The target is an Ivy family c-type lysozyme inhibitor from Methylobacterium.

Target sequence: MRTLLAALFLAATAGEAVAADVYLFDLLHRPDYKRAYSAMLKSNPALPKWVAAYSRTLNGPSQAAKDISADGETYLLADVCKVHDCMDHKLQVIFSPDGRQAWGRLYENGNISWIGRPSPGLRKAAEQIEF

Starting design, a minibinder: MRELIERFLSILRKFLENPEKTYEELAILFNDNEEELAAANPELYAKLFPPAIAIERAYQQHGPEAEKYPIKEPAREAIEILEKELAKQ

Here is the predicted structure of the unmutated complex.
Amino acid sequence: MRTLLAALFLAATAGEAVAADVYLFDLLHRPDYKRAYSAMLKSNPALPKWVAAYSRTLNGPSQAAKDISADGETYLLADVCKVHDCMDHKLQVIFSPDGRQAWGRLYENGNISWIGRPSPGLRKAAEQIEF
Amino acid sequence: MRELIERFLSILRKFLENPEKTYEELAILFNDNEEELAAANPELYAKLFPPAIAIERAYQQHGPEAEKYPIKEPAREAIEILEKELAKQ
Repeated sequence: MRTLLAALFLAATAGEAVAADVYLFDLLHRPDYKRAYSAMLKSNPALPKWVAAYSRTLNGPSQAAKDISADGETYLLADVCKVHDCMDHKLQVIFSPDGRQAWGRLYENGNISWIGRPSPGLRKAAEQIEF
Repeated sequence: MRELIERFLSILRKFLENPEKTYEELAILFNDNEEELAAANPELYAKLFPPAIAIERAYQQHGPEAEKYPIKEPAREAIEILEKELAKQ
């Protein structure tokens, strides 16, 4: 009885695997995600410099990416904010299920704008996610 | 390829002297050339990726305080890898 209980304790504690979190800077080391991000930037040439520079520096606070569902598909939402100015400068980046397309949702001093033209379903789902 | 390796070595040696002033330049050089390096020399890329990410993670996790952690050890590892590769050229 005691030996089985001790083994059960060890198995229970050892059996809980935690998947590693994925961040935007991790994704941008993958060629398809980096190309999707770059294409997103090109779709709007008037973006803030900190957004345009991020693909080169990978420098900015971010939270773990999360899944969002739209139109029967699972998209990946990642984020980043501007170093030393995160309260007023935030970017959400949404990747298509295959990682080949990206759209941005940009918060700048209280103003929210989209980078790219996501489907209505994806836009609606993303707008439920706070900055 | 030789030119890129020599640029990496130059910046990594500067990083050992002053990480704070150098890490963004190092990151830009790696990130700008990552896809080309992976395509042209995938074996070298695979060896360089772990120490590059170790440095990146330290800065992502600790910001300006990253140099309180062992960030110079992965930089020395990267230098060794690159010097061996240059000797093959």

All structures and binding outcomes here are predicted by computation rather than measured.

The first round makes p.Tyr45Glu in the binder's third helix, where the tyrosine only grazes the target's His29. Predicted binding drops sharply, and the starting design remains the current lead. The variant cannot be placed reliably on the target. So slight a contact hardly explains the loss; the tyrosine may instead support the binder's own fold.

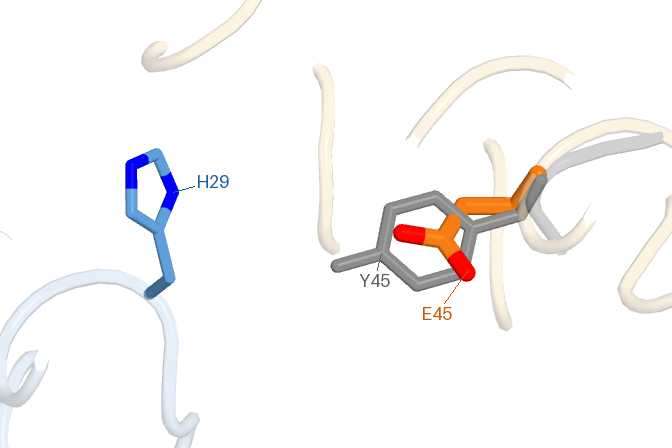
The p.Tyr45Glu variant, laid onto the earlier pose beside target His29, with the old side chain gray, the new one orange and target residues blue. Throughout, dashed lines are the polar contacts of just the one model drawn; a bond that most other predictions lack is treated as absent in the text.

Round 2 makes p.Gln60Trp in the same helix. The glutamine rests against target Phe25 and hydrogen-bonds to the backbone of target Leu58. The computed result is much weaker binding, and the mutation is dropped. No dependable pose emerges, perhaps because the bulky indole cannot fit where a smaller polar group reaches the backbone.

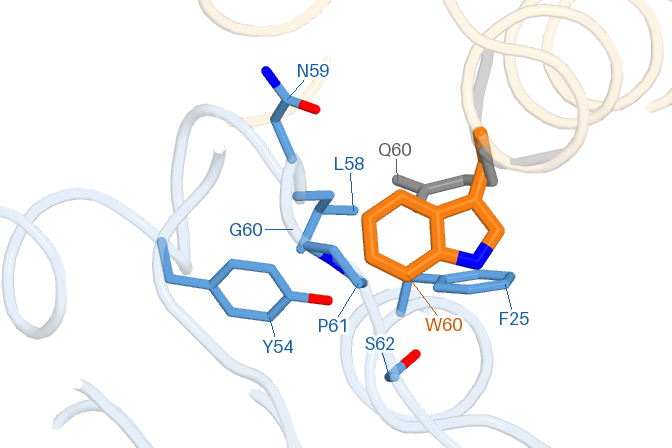
The p.Gln60Trp variant, laid onto the earlier pose near target Phe25, Leu58 and Gly60.

Round 3 makes p.Glu34Ser in the second helix, replacing a glutamate that lies against target His29 and hydrogen-bonds to it. The binder is predicted to hold on far more loosely than the current lead, which stays. Its placement becomes uncertain. Serine is probably too short to reach the histidine.

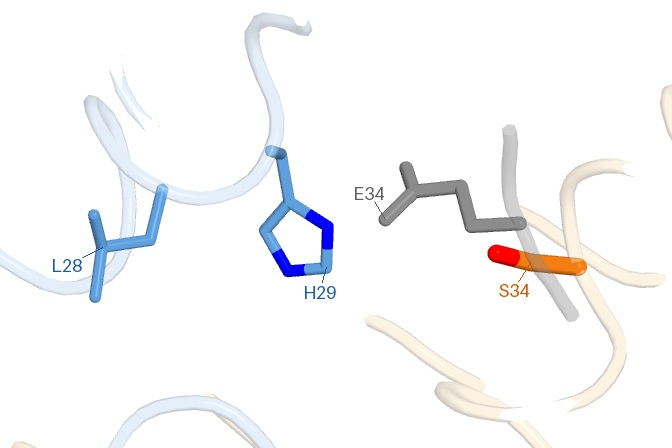
The p.Glu34Ser mutation beside target Leu28 and His29.

Round 4 combines p.Asp32Gln and p.Glu34Asp. Binder Asp32 forms a salt bridge with target Arg56, while Glu34 bonds to target His29. The pair is a large predicted regression and is discarded. No trustworthy complex results. Removing one charge and shortening the reach of another could each do harm, and this round cannot separate them.

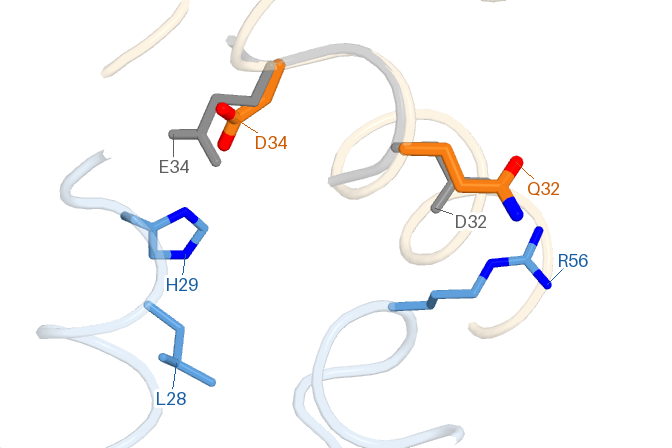
The variant with p.Asp32Gln and p.Glu34Asp, laid onto the earlier pose near target His29 and Arg56.

Round 5 makes p.Glu35Phe in the second helix, where the glutamate forms a salt bridge with target Arg35. The prediction reads as a gain in affinity, and this variant becomes the current lead. The phenylalanine lies against target His29, Arg30, Pro31 and Lys34. Elsewhere, binder Glu56 no longer sits close to the like-charged target Asp26. Proline and the carbon-rich stretches of long side chains offer a good surface for an aromatic ring, and covering it is probably worth more than an exposed salt bridge.

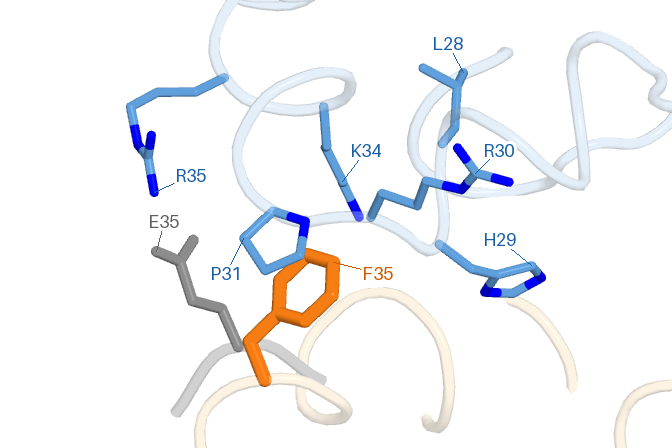
The p.Glu35Phe mutation among target His29, Arg30, Pro31, Lys34 and Arg35.

Round 6 makes p.Phe35Arg, replacing the ring that covers target His29, Arg30, Pro31 and Lys34. Predicted binding falls, so phenylalanine stays. The arginine only brushes target Pro31. Binder Tyr23 and Glu24 gain contacts with target Asn59, and Tyr23 bonds to the target's Leu58 backbone, but these apparently do not compensate. A flexible cation seems poorly suited to this already basic patch.

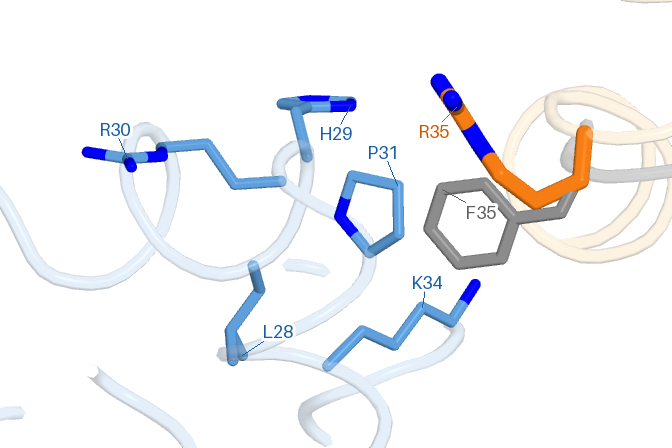
The p.Phe35Arg mutation near target His29, Arg30, Pro31 and Lys34.

Round 7 pairs p.Ile28Glu with p.Phe35Glu. Binder Ile28, in the second helix, leans on target Arg56 and Thr57, and Phe35 covers the patch around target Pro31. Binding is computed to be much weaker, and neither mutation is kept. Glu28 retains the isoleucine's partners and adds a salt bridge to target Arg56, but Glu35 scarcely reaches target Arg35. Among other shifts, binder Gln60 loses its bond to the target's Leu58 backbone. Lost nonpolar contact plausibly outweighs the new ion pair, though the blame cannot be divided.

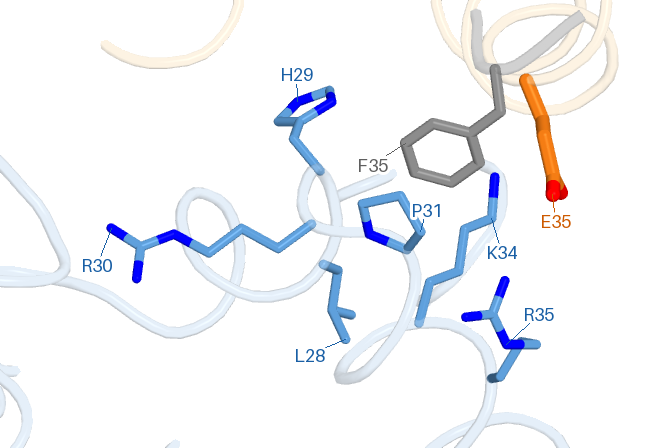
The p.Phe35Glu mutation of this pair, near target His29, Pro31, Lys34 and Arg35.

Round 8 makes p.Glu34Tyr, again replacing the glutamate bonded to target His29. The modelled hold is far looser than that of the current lead, which is retained. The variant finds no convincing position. With serine and tyrosine both faring badly, the site appears to need glutamate's particular reach and hydrogen-bond acceptor.

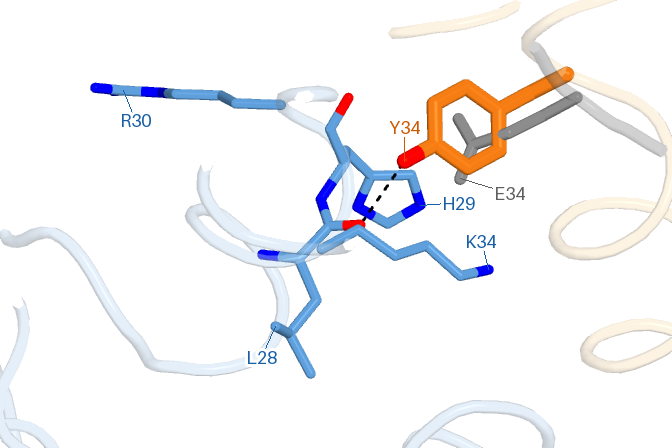
The p.Glu34Tyr mutation near target Leu28, His29, Arg30 and Lys34.

Round 9 makes p.Asn31Gln in the second helix. The asparagine touches target Arg56 and Leu58, hydrogen-bonds to the Arg56 backbone, and bonds through its own backbone to target Lys34. The prediction is a steep step down from the current lead, and the mutation is set aside. Glutamine still touches target Arg56 and Leu58, but the hydrogen bonds disappear. The extra methylene probably carries the amide out of register.

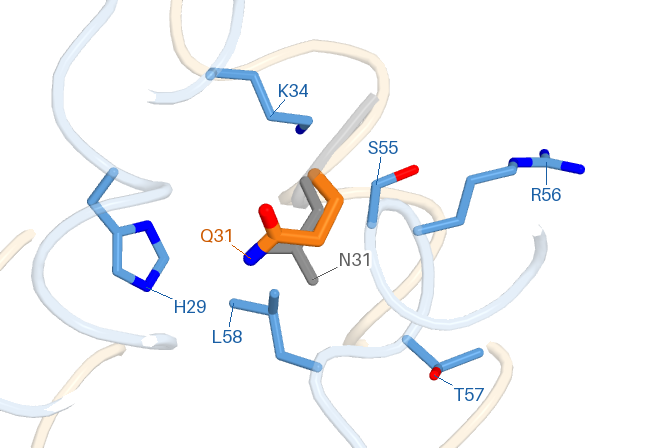
The p.Asn31Gln mutation near target Lys34, Arg56, Thr57 and Leu58.

Round 10 makes p.Asn31Tyr, replacing the same amide bonded to the target's Arg56 backbone. The expected effect is a large loss of affinity, so asparagine stays. No reliable pose is found. A site that does not tolerate glutamine is unlikely to accommodate a phenol ring.

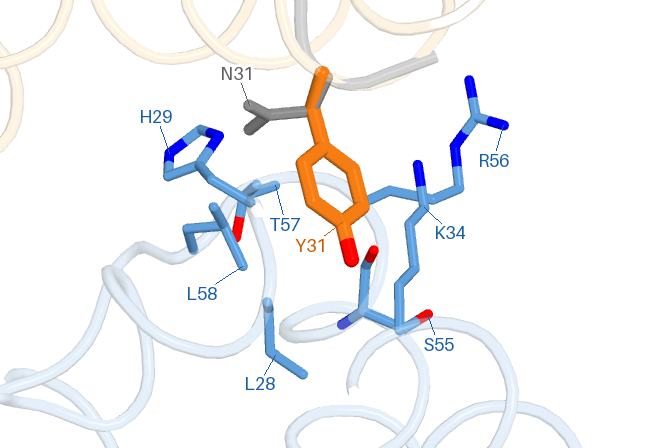
The p.Asn31Tyr mutation near target His29, Lys34, Arg56 and Leu58.

Round 11 combines p.Glu24Gln and p.Arg57Ile. Binder Glu24, in the second helix, touches target Thr57; binder Arg57, in the third, lies against target Phe25 and forms a salt bridge with target Asp26. Predicted binding drops steeply, and the current lead is unchanged. The complex is too uncertain to yield contacts. Isoleucine cannot make the salt bridge, a plausible cause, but the glutamine may contribute too.

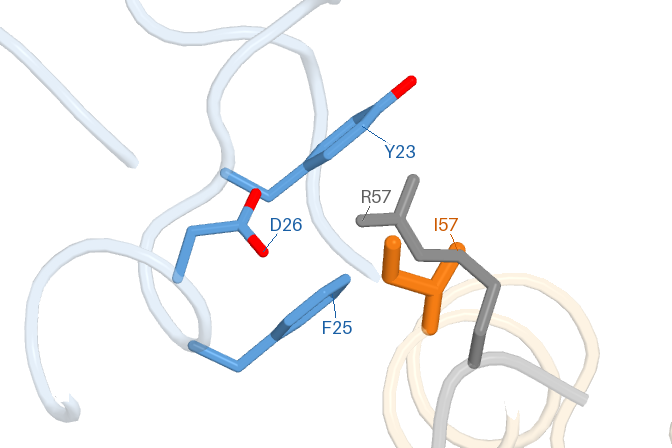
The p.Arg57Ile mutation of this pair, near target Tyr23, Phe25 and Asp26.

Round 12 makes p.Glu56Arg in the third helix. In the current lead, this glutamate touches target Phe25, His29 and Leu58 and hydrogen-bonds to His29. The calculation gives much weaker binding, and the mutation is rejected. The variant has no well-defined placement. Arginine is longer and cannot accept a hydrogen bond through its side chain, so it may both crowd the site and lose the histidine.

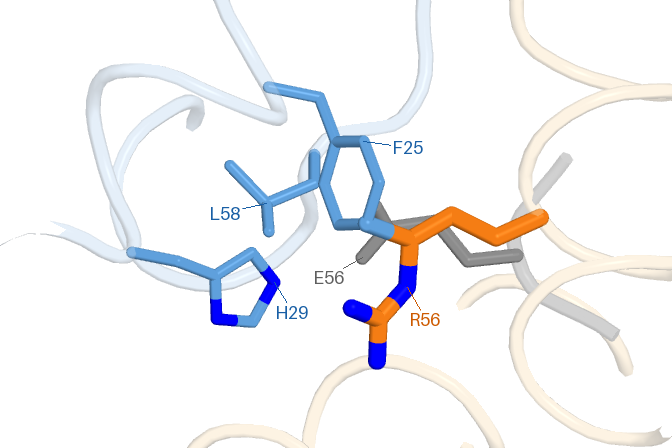
The p.Glu56Arg mutation near target Phe25, His29 and Leu58.

Round 13 makes p.Phe30Arg in the second helix, where the ring rests against target His29. The binder is expected to hold on more loosely than the current lead, so the phenylalanine remains. Arginine hydrogen-bonds to target His29, and binder Glu24 gains a bond to target Asn59, but binder Glu56 no longer lies snugly against the histidine. Close packing around His29 seems more valuable than the added polar contacts.

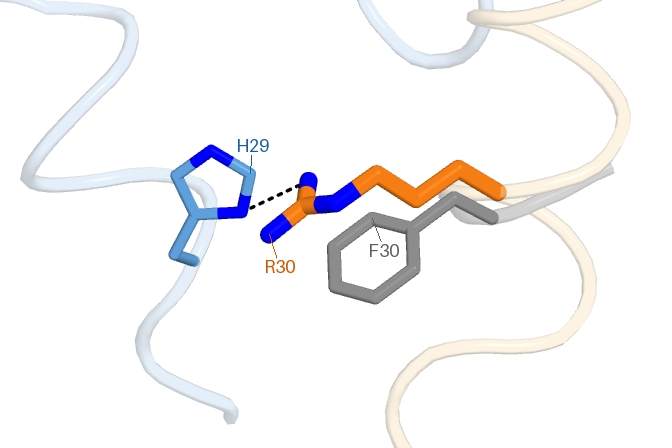
The p.Phe30Arg mutation beside target His29.

Round 14 makes p.Gln60His. In the current lead, the glutamine touches target Phe25 and hydrogen-bonds to the backbones of target Leu58 and Gly60. The prediction is an improvement, and the variant becomes the current lead. Histidine keeps the Phe25 contact and the Leu58 bond but not the Gly60 bond. Binder Ala27, Glu56 and Pro64 also lose touch with target Thr57, Leu58 and His84, respectively. The contacts do not explain the gain, although a compact polar ring may fit where tryptophan does not.

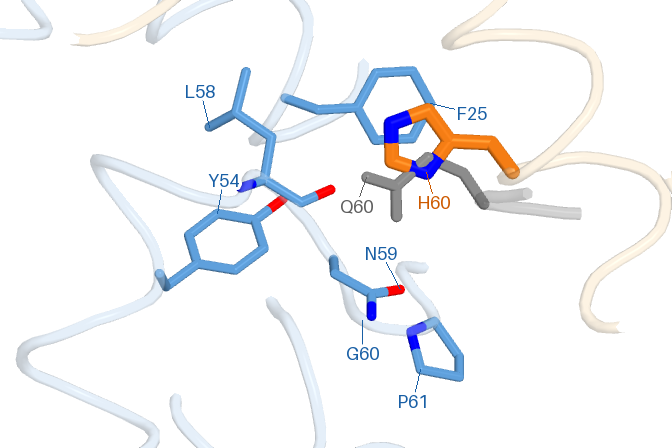
The p.Gln60His mutation near target Phe25, Leu58, Asn59 and Gly60.

Round 15 combines p.Glu56Gln and p.His60Asn. Binder Glu56 touches and bonds to target His29, while His60 meets target Phe25 and the Leu58 backbone. The modelled effect is a gain in affinity, and both mutations pass into the current lead. Gln56 keeps the His29 bond and rests on target Phe25; Asn60 keeps the histidine's contacts and adds a bond to the target's Gly60 backbone. Binder Ile53 now reaches Phe25, and binder Asn31 trades its bond to target Lys34 for one to the target's Thr57 backbone. Removing a negative charge near target Asp26 and fitting a short amide against the loop may both help, but neither mutation is tested alone.

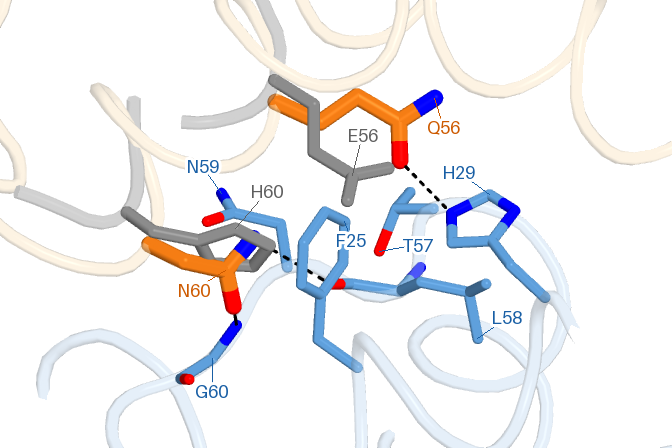
The p.Glu56Gln and p.His60Asn mutations near target Phe25, His29, Leu58 and Gly60.

Round 16 pairs p.Phe35Glu with p.Asn60Gln. Binder Phe35 covers target His29, Arg30, Pro31 and Lys34, and Asn60 touches target Phe25 and bonds to the target's Leu58 and Gly60 backbones. Predicted binding falls sharply, and both mutations are dropped. Glu35 regains its salt bridge to target Arg35, while Gln60 keeps Phe25 and Leu58 but misses Gly60. Among other changes, binder Phe30 leaves target His29, and binder Glu24 and Asn31 lose target Thr57. Round 5 suggests that losing the ring accounts for at least part of the decline.

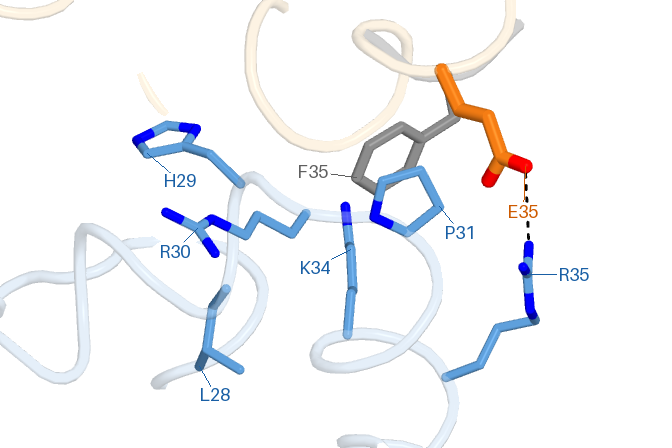
The p.Phe35Glu mutation of this pair, near target His29, Pro31, Lys34 and Arg35.

Round 17 makes p.Asn31Pro. The asparagine now bonds to the backbones of target Arg56 and Thr57 and touches target Leu58. Computed binding is far weaker, and the current lead stands. The variant cannot be positioned with any assurance. Proline has no side-chain amide and may also distort the helix, so, like glutamine and tyrosine, it probably cannot reproduce asparagine's bonds.

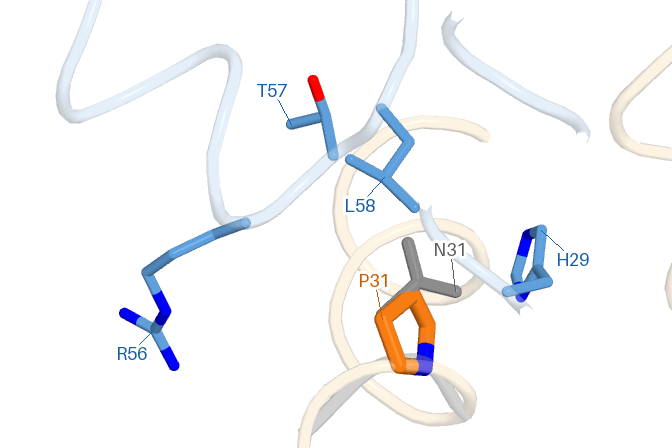
The p.Asn31Pro variant, laid onto the earlier pose near target Arg56, Thr57 and Leu58.

Round 18 makes p.Arg57Glu, replacing the arginine that lies against target Phe25 and pairs with target Asp26. The predicted hold is looser than that of the current lead, and the mutation is not kept. Glutamate loses those contacts and forms a salt bridge with target Arg2 instead. That link, near the end of the chain, is probably a poor substitute for contacts at the main site.

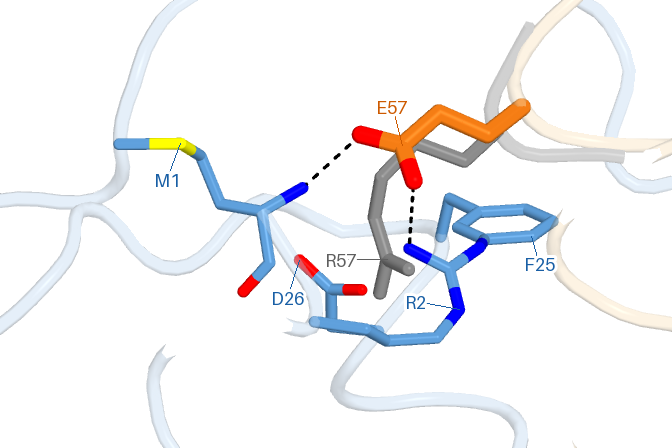
The p.Arg57Glu mutation with target Met1, Arg2, Phe25 and Asp26.

The best design overall comes from round 15 and differs from the start by p.Glu35Phe, p.Glu56Gln and p.Gln60Asn. It has a confidently modelled interface and is predicted to bind far better than the starting design.

Final sequence: MRELIERFLSILRKFLENPEKTYEELAILFNDNEFELAAANPELYAKLFPPAIAIQRAYNQHGPEAEKYPIKEPAREAIEILEKELAKQ

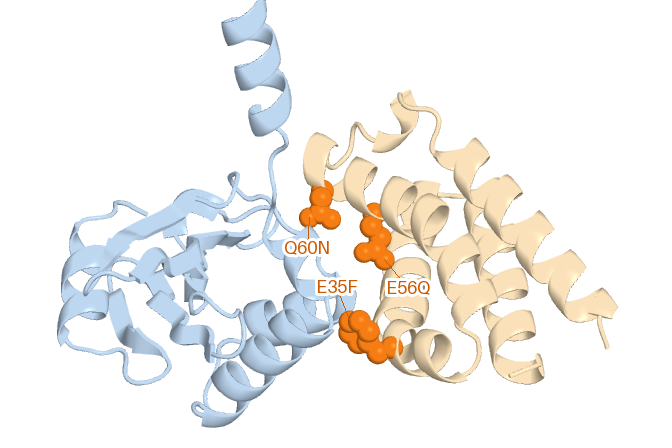
The final complex, with the target pale blue, the binder pale orange and the side chains that differ from the start as orange spheres.

The predictions favor a binder that surrounds target His29 with both packing and hydrogen bonds. Binder Phe30, Phe49 and Ile53 supply nonpolar surface, while Glu34 and Gln56 supply polar groups of suitable reach. Beside them, position 35 favors an aromatic ring over the target's Pro31 patch.

Along the target's stretch from Arg56 to Gly60, the predictions favor compact polar side chains that bond to the backbone: asparagine at binder position 31, and asparagine or histidine at 60. Binder Arg57 suits target Phe25 and Asp26. Binder Ile28 and Asp32 meet target Arg56, though neither is tested alone, and binder Tyr45 appears worth keeping despite its slight contact.

The changes to avoid, by these predictions, are large rings at binder positions 31, 34 and 60, a different reach at 31 or 34, arginine at 30, 35 or 56, and a reversed charge at 57. A new salt bridge or hydrogen bond is generally not expected to repay the loss of close packing around the target's Phe25, His29 and Pro31.